Side-chain changes in a minibinder for a PAR14-like RRM domain

An isoleucine sat on a helical stretch of the target, an oily side chain in a neighbourhood rich in lysines. The target was a PAR14-like first RRM domain-containing protein from Cyprininae, and the sequence used may be one domain of it. Every structure and every effect on binding described here was predicted by computation rather than measured.

Target sequence: MDEYPYPITVEGNWESEQAKSVKNKLQIYFQSKKKSQGGDCAVKYDDKSNSATILFKSSDIRDGVLSKAEHIITIDNQQTKLKVYKPSDIEEQADSTGQQVSRLITKCRIRTTMLL

Starting minibinder, 75 residues: PSIVQILYELFKDYLDPIEEIIFILFLQELRYLDRNGLSKYYEKAVDYYSELYSKSYPRMRGYFKAFKNMIKDYN

Backbone model:
């Protein structure tokens, strides 16, 4: 029964064809306290905007991620800087209502290519 | 590539020092299973290590969940 009410929006410079790989890398990255100050989270990828919403279980963790000055991941051996911010200003104050921003927990699926 | 190699490459740079120790212990078990043709026990190994360490190290629960999902997708 996992709920993730605290979203952030993540944008970066990658191709739409990389969407599955990017989604997986974002999950691993924002789950990592060491790399992102993050924690347990779900990733919702928007193919149309080529961006993602990362949903955290705790506002403290979400705010910690937002307070980190710079977020960088590696895609195809190339460092990519992420733009991380709260989503639309319209629904900033949803923490006490327990509202579900998204019920779709995207499974973290690694179709890691075999690099022979 | 083996499931051990895949997991190592995906997670090696993302774990805190204590999490890395637990991860390496788990990978050693998985390598043992792999070398002995016991791939049907990979998910049980995940469950065992998750139960062993996740109470004391709660962040490991999410990682073991991810490992299990990746093992399920390994075809």
């Amino acid at each position: 029964m996992d709920e993730y009410p605290y979203p952030i929006t993540v944008e970066g410079n990658w191709e739409s064809e990389q969407a599955k790989s990017v989604k997986n890398k974002l999950q691993i990255y924002f789950q990592s306290k060491k790399k992102s100050q993050g924690g347990d989270c779900a990733v919702k990828y928007d193919d149309k905007s080529n961006s993602a919403t990362i949903l955290f279980k705790s506002s403290d963790i979400r705010d910690g991620v937002l307070s980190k000055a710079e977020h960088i991941i590696t895609i195809d051996n190339q460092q990519t800087k992420l733009k991380v911010y709260k989503p639309s200003d319209i629904e900033e104050q949803a923490d006490s209502t327990g509202q579900q921003v998204s019920r779709l927990i995207t499974k973290c699926r690694i179709r890691t290519t075999m690099l022979l | 590539p083996s499931i051990v190699q895949i997991l190592y490459e995906l997670f090696k740079d993302y774990l805190d020092p204590i999490e890395e120790i637990i991860f390496i212990l788990f990978l050693q078990e998985l390598r043992y299973l792999d070398r002995n043709g016991l791939s049907k026990y990979y998910e049980k190994a995940v469950d065992y290590y998750s139960e062993l360490y996740s109470k004391s190290y709660p962040r490991m629960r999410g990682y073991f969940k991810a490992f299990k999902n990746m093992i399920k997708d390994y075809n």

Each design was made from, and compared with, the best one so far, called the working design. Mutations always refer to the binder.

For binding to the target, Y14→L was predicted to be detrimental. Neither the starting design nor this loop variant could be placed reliably on the target, so no contacts explained the result. The tyrosine stayed.

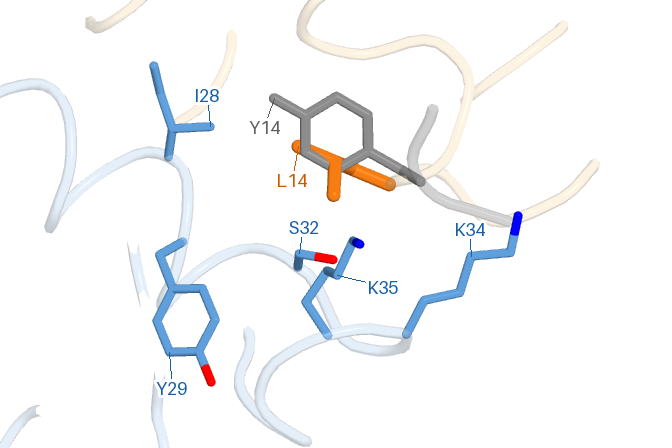
Y14→L near target I28, Y29, S32, K34 and K35, with the old side chain gray, the new one orange and target residues blue. Dashes in these pictures mark polar contacts in a single prediction; only those that persist from model to model count as bonds in the text.

L10→E amounted to a predicted improvement. With leucine at this position in helix 1, the binder's placement had been uncertain; with glutamate, the model showed a salt bridge to target K25. An acid meeting a lysine plausibly helped fix the binder's orientation. This became the working design.

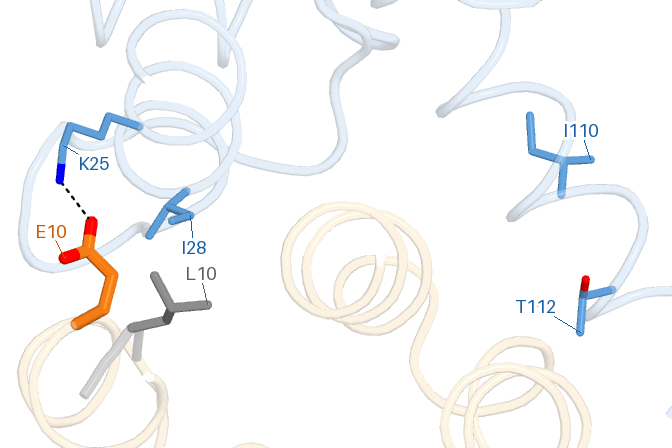
L10→E with target K25, I28, I110 and T112.

With E10→K on the binder, predicted binding went down. The salt bridge gave way to a complex with no dependable arrangement. Lysine would bring a positive charge toward target K25, and since both leucine and lysine trailed glutamate, the negative charge was probably what mattered. E10 was kept.

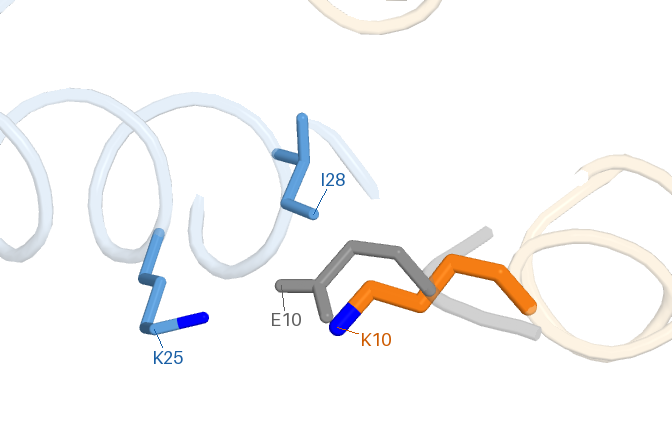
E10→K with target K25 and I28.

For modelled binding, D13→A was neutral. The loop aspartate had made a backbone hydrogen bond to target K34, whereas alanine only grazed target K34 and K35. Despite the nearby lysines, this acid seemed dispensable, a reminder that not every opposite charge contributes. The working design kept D13.

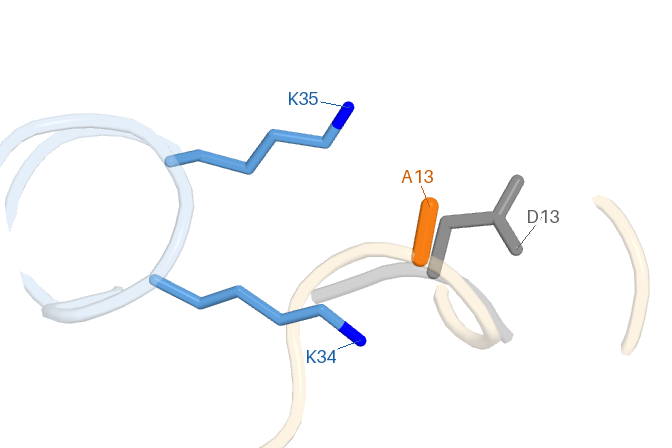
D13→A beside target K34 and K35.

D13→I came out as a predicted setback. The backbone hydrogen bond to target K34 could no longer be assessed, because the binder lacked a reliable placement. As alanine had been tolerated, the likelier problem was fitting a bulky, branched side chain into the loop. The mutation was dropped.

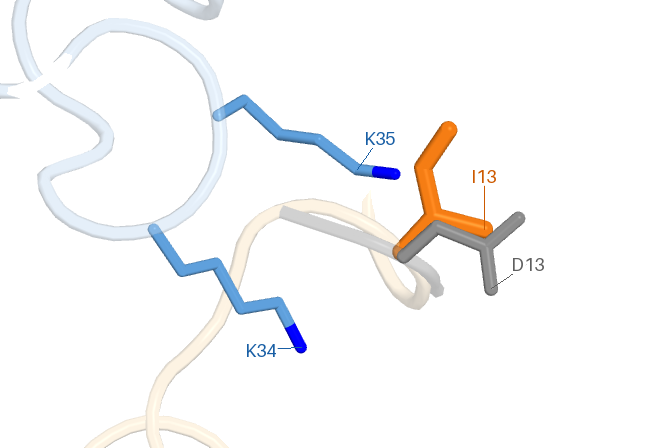
D13→I beside target K34 and K35.

N69→L sent computed binding far below that of the working design. In helix 4, N69 had formed a hydrogen bond with target N24, and the leucine variant had no well-defined position on the target. Leucine is close to asparagine in size, but its side chain cannot form hydrogen bonds, which suggested that the polar pairing was important. N69 remained.

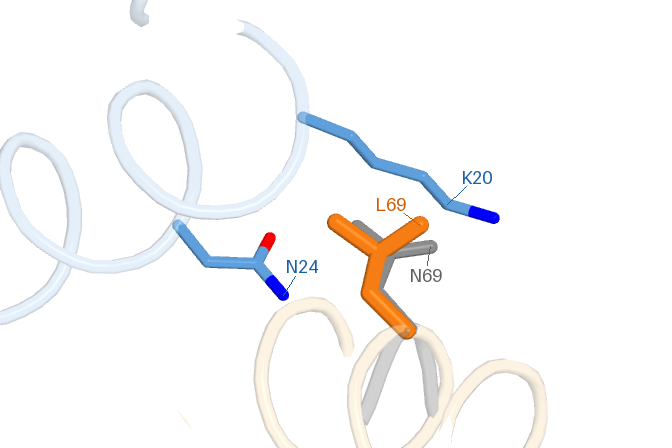
N69→L laid onto the earlier design's pose, with target K20 and N24.

The predicted effect of Y49→F on binding was neutral. Neither ring at this helix 3 position kept up contact with the target, so removing the hydroxyl apparently took nothing from the interface. The working design was unchanged.

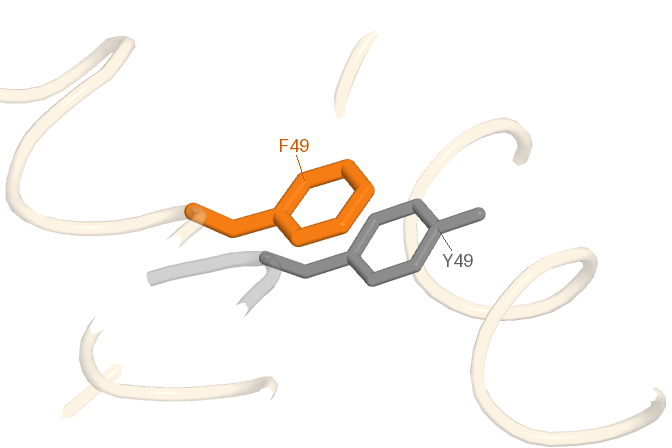
Y49→F, with no target residue close enough to be drawn.

Y63→L was a large setback in the predictions. The helix 4 tyrosine had rested against target I28, the isoleucine among the lysines, and against target Q31. With leucine, no trustworthy complex emerged. Being hydrophobic was apparently not enough, perhaps because leucine lacks the reach and flat face of a ring. It was not carried forward.

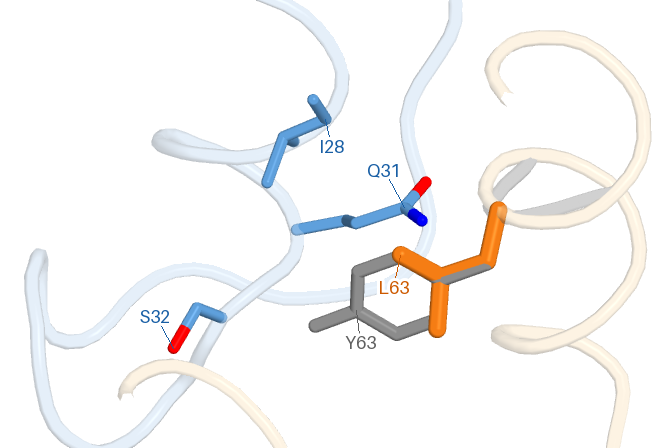
Y63→L laid onto the earlier design's pose, with target I28, Q31 and S32.

With Q28→L + Y63→F on the binder, predicted binding rose sharply. Binder position 28, in helix 2, had no lasting target contact before or after. F63 kept the tyrosine's contacts with target I28 and Q31 and added S32. Elsewhere, binder E10 now lay against target I28, while binder R59 left target D40 for K33, bringing two positive charges close.

A ring without its hydroxyl may have settled more snugly, and leucine may have steadied the binder's own helix, but neither mutation was tested alone and neither could take the credit. Both entered the working design.

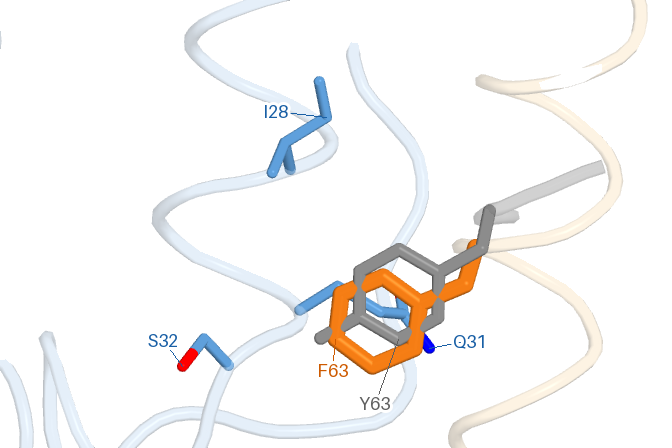
Y63→F with target I28, Q31 and S32.

For binding to the target, D13→L + Y14→F was predicted to be strongly detrimental. By now D13 only brushed target K34 and K35, but Y14 lay against target I28, Y29, S32 and K35 and made a backbone hydrogen bond to S32. The double variant could not be positioned with confidence. Hydrophobic bulk at 13, the missing hydroxyl at 14, or both could have been responsible, and neither mutation was kept.

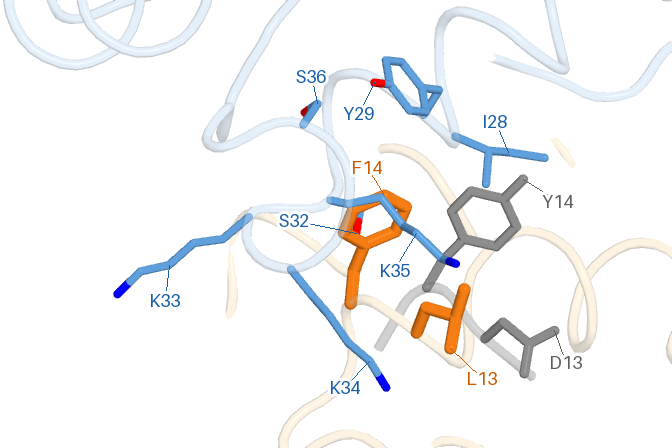
D13→L + Y14→F laid onto the earlier design's pose, with target I28, Y29 and S32 through S36.

K65→N amounted to a large predicted setback. This helix 4 lysine had only skimmed target Q27, and asparagine made no steady contact. The wider changes said more: binder A66 lost its backbone hydrogen bond to target N24, and binder R59 lost its contact with target K33, along with that close approach of like charges. K65 may therefore have helped seat the whole helix, and it was retained.

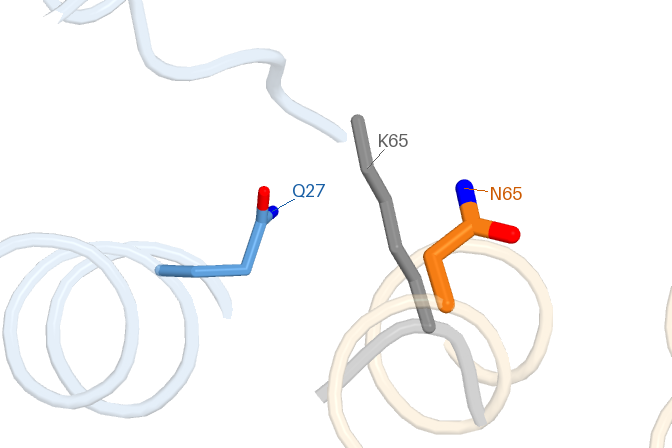
K65→N near target Q27.

With P58→M, computed binding went up against the working design. Proline in helix 4 had made glancing contact with target Q31 and D40, and methionine extended this to K57. Binder R59 lost its contact with target G39, and its charge no longer sat close to that of target K33. Less repulsion, or a backbone better suited to a helix, might explain the gain. M58 was carried forward.

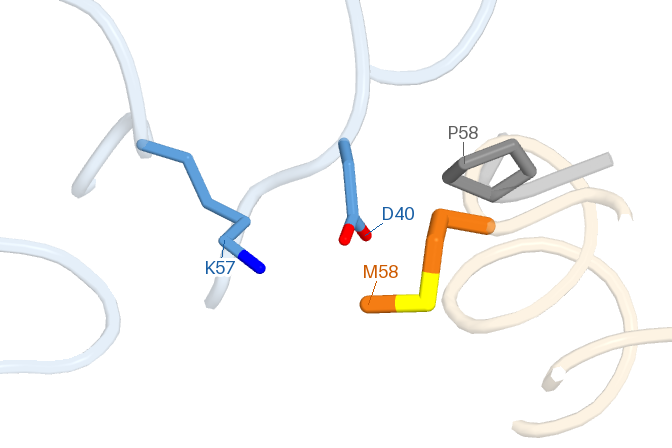
P58→M with target D40 and K57.

For modelled binding, K65→E was strongly detrimental. The light touch on target Q27 disappeared, and again so did the contacts of binder A66 with target N24 and binder R59 with target K33. Binder R61 moved away from the like-charged target K57, but any relief was evidently too small. A lysine-rich target thus did not appear to welcome acids everywhere. K65 stayed.

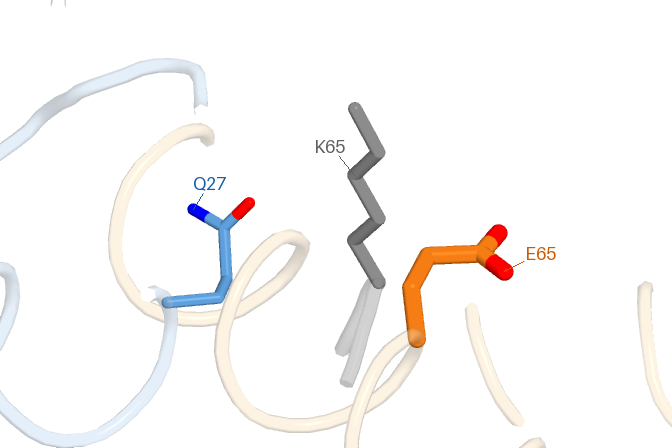
K65→E near target Q27.

Y14→V + R59→H was a predicted setback. In the loop, valine kept the contacts with target I28 and K35 and the backbone hydrogen bond to S32, but no longer pressed against Y29 or S32. In helix 4, histidine preserved arginine's backbone hydrogen bond to target Q31 but lost K33. Binder L15 also lost a backbone hydrogen bond to target K34, and binder F63 came away from target I28. Two shorter side chains probably covered the site less fully, though their effects could not be separated. Both were set aside.

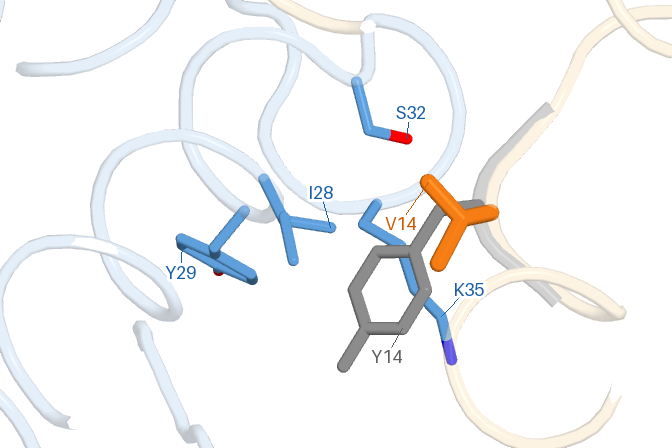
Y14→V with target I28, Y29, S32 and K35.

K65→N, now made on the binder carrying M58, brought predicted binding far down. Contact with target Q27 vanished, and the same changes followed at binder R59, R61 and A66 as with glutamate. Seeing the loss in two backgrounds strengthened the inference that this lysine mattered beyond its faint direct contact, and it was kept.

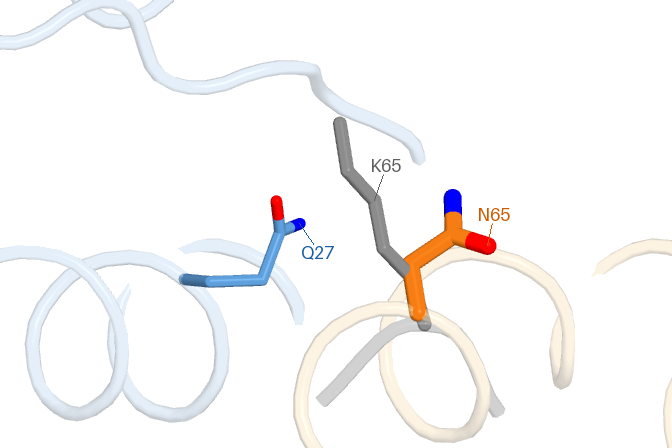
K65→N shown with target Q27.

For binding to the target, F11→L was computed to be strongly detrimental. Both side chains reached target I28 from helix 1, but with leucine the neighbouring binder E10 lost its salt bridge to target K25 and its contact with I28. Binder R59 also left target K33. A backbone hydrogen bond from binder D13 to target K34 and a contact between binder A66 and target Q27 appeared without compensating. The larger ring probably held helix 1 where E10 could reach its partner, and F11 remained.

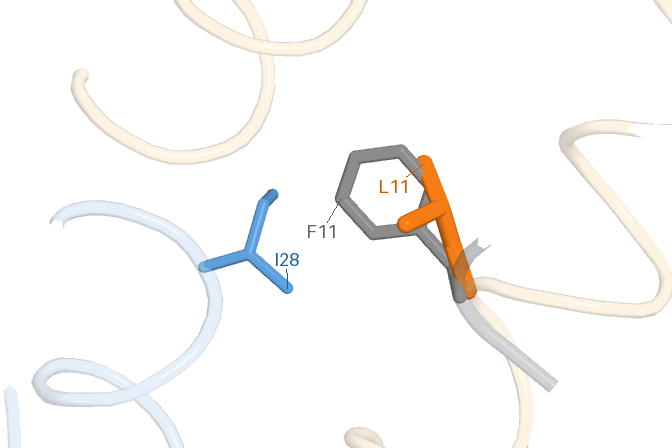
F11→L with target I28.

F63→M came out as a large predicted setback. Phenylalanine had spanned target I28, Q31 and S32, while the methionine variant found no convincing placement. Taken with the earlier leucine result, this suggested that the position needed a rigid aromatic surface, which a flexible hydrophobic chain could not supply. F63 was retained.

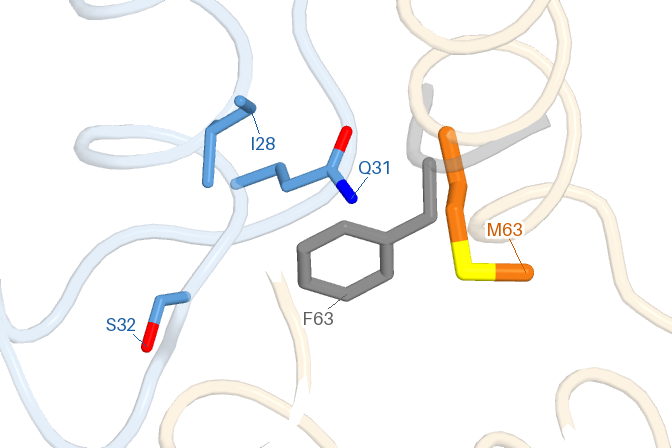
F63→M with target I28, Q31 and S32.

With F67→M on the binder, predicted binding went up. Neither residue at this helix 4 position made sustained contact with the target, so the contacts did not explain the gain. Methionine may have fitted better within the binder itself. The mutation joined the working design.

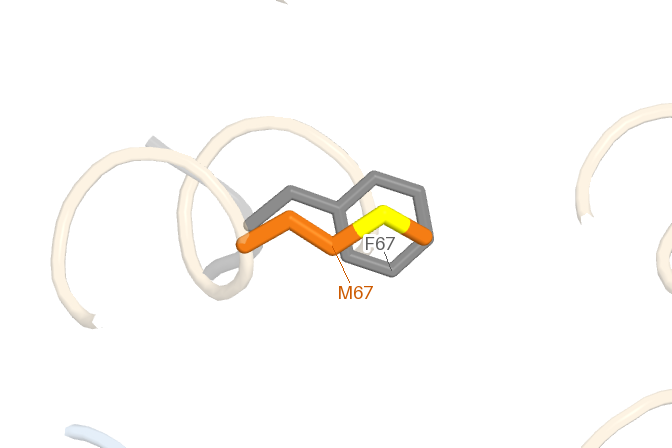
F67→M, with no target residue near enough to be drawn.

The best design of the series carried L10→E + Q28→L + P58→M + Y63→F + F67→M. Its predicted binding ranked far above that of the start, and its interface was modelled with confidence.

Final sequence: PSIVQILYEEFKDYLDPIEEIIFILFLLELRYLDRNGLSKYYEKAVDYYSELYSKSYMRMRGFFKAMKNMIKDYN

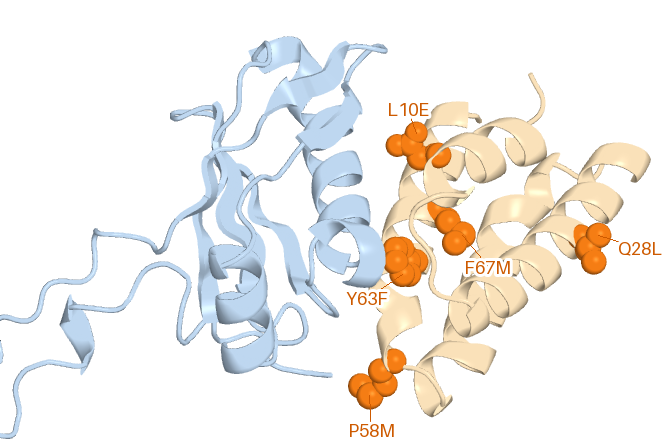
The whole final complex, with the target pale blue, the binder pale orange and the side chains that differ from the start as orange spheres.

The predictions favored a binder that surrounded target I28 with aromatic rings: F11 from helix 1, Y14 from the loop and F63 from helix 4, with the small A66 alongside. Polar contacts bordered this patch. They called for an acid at binder position 10 to pair with target K25 and a hydrogen-bonding asparagine at 69 to meet target N24. Backbone hydrogen bonds linked binder Y14, R59 and A66 to target S32, Q31 and N24, respectively. Outside the main contacts, the predictions favored lysine at binder position 65 and methionine at 58 and 67, while leucine at 28 was supported only in company with F63.

They disfavored replacing the three interface rings with non-aromatic side chains, putting a positive charge at binder position 10, adding hydrophobic bulk at 13, making 69 nonpolar, or exchanging K65 for asparagine or glutamate.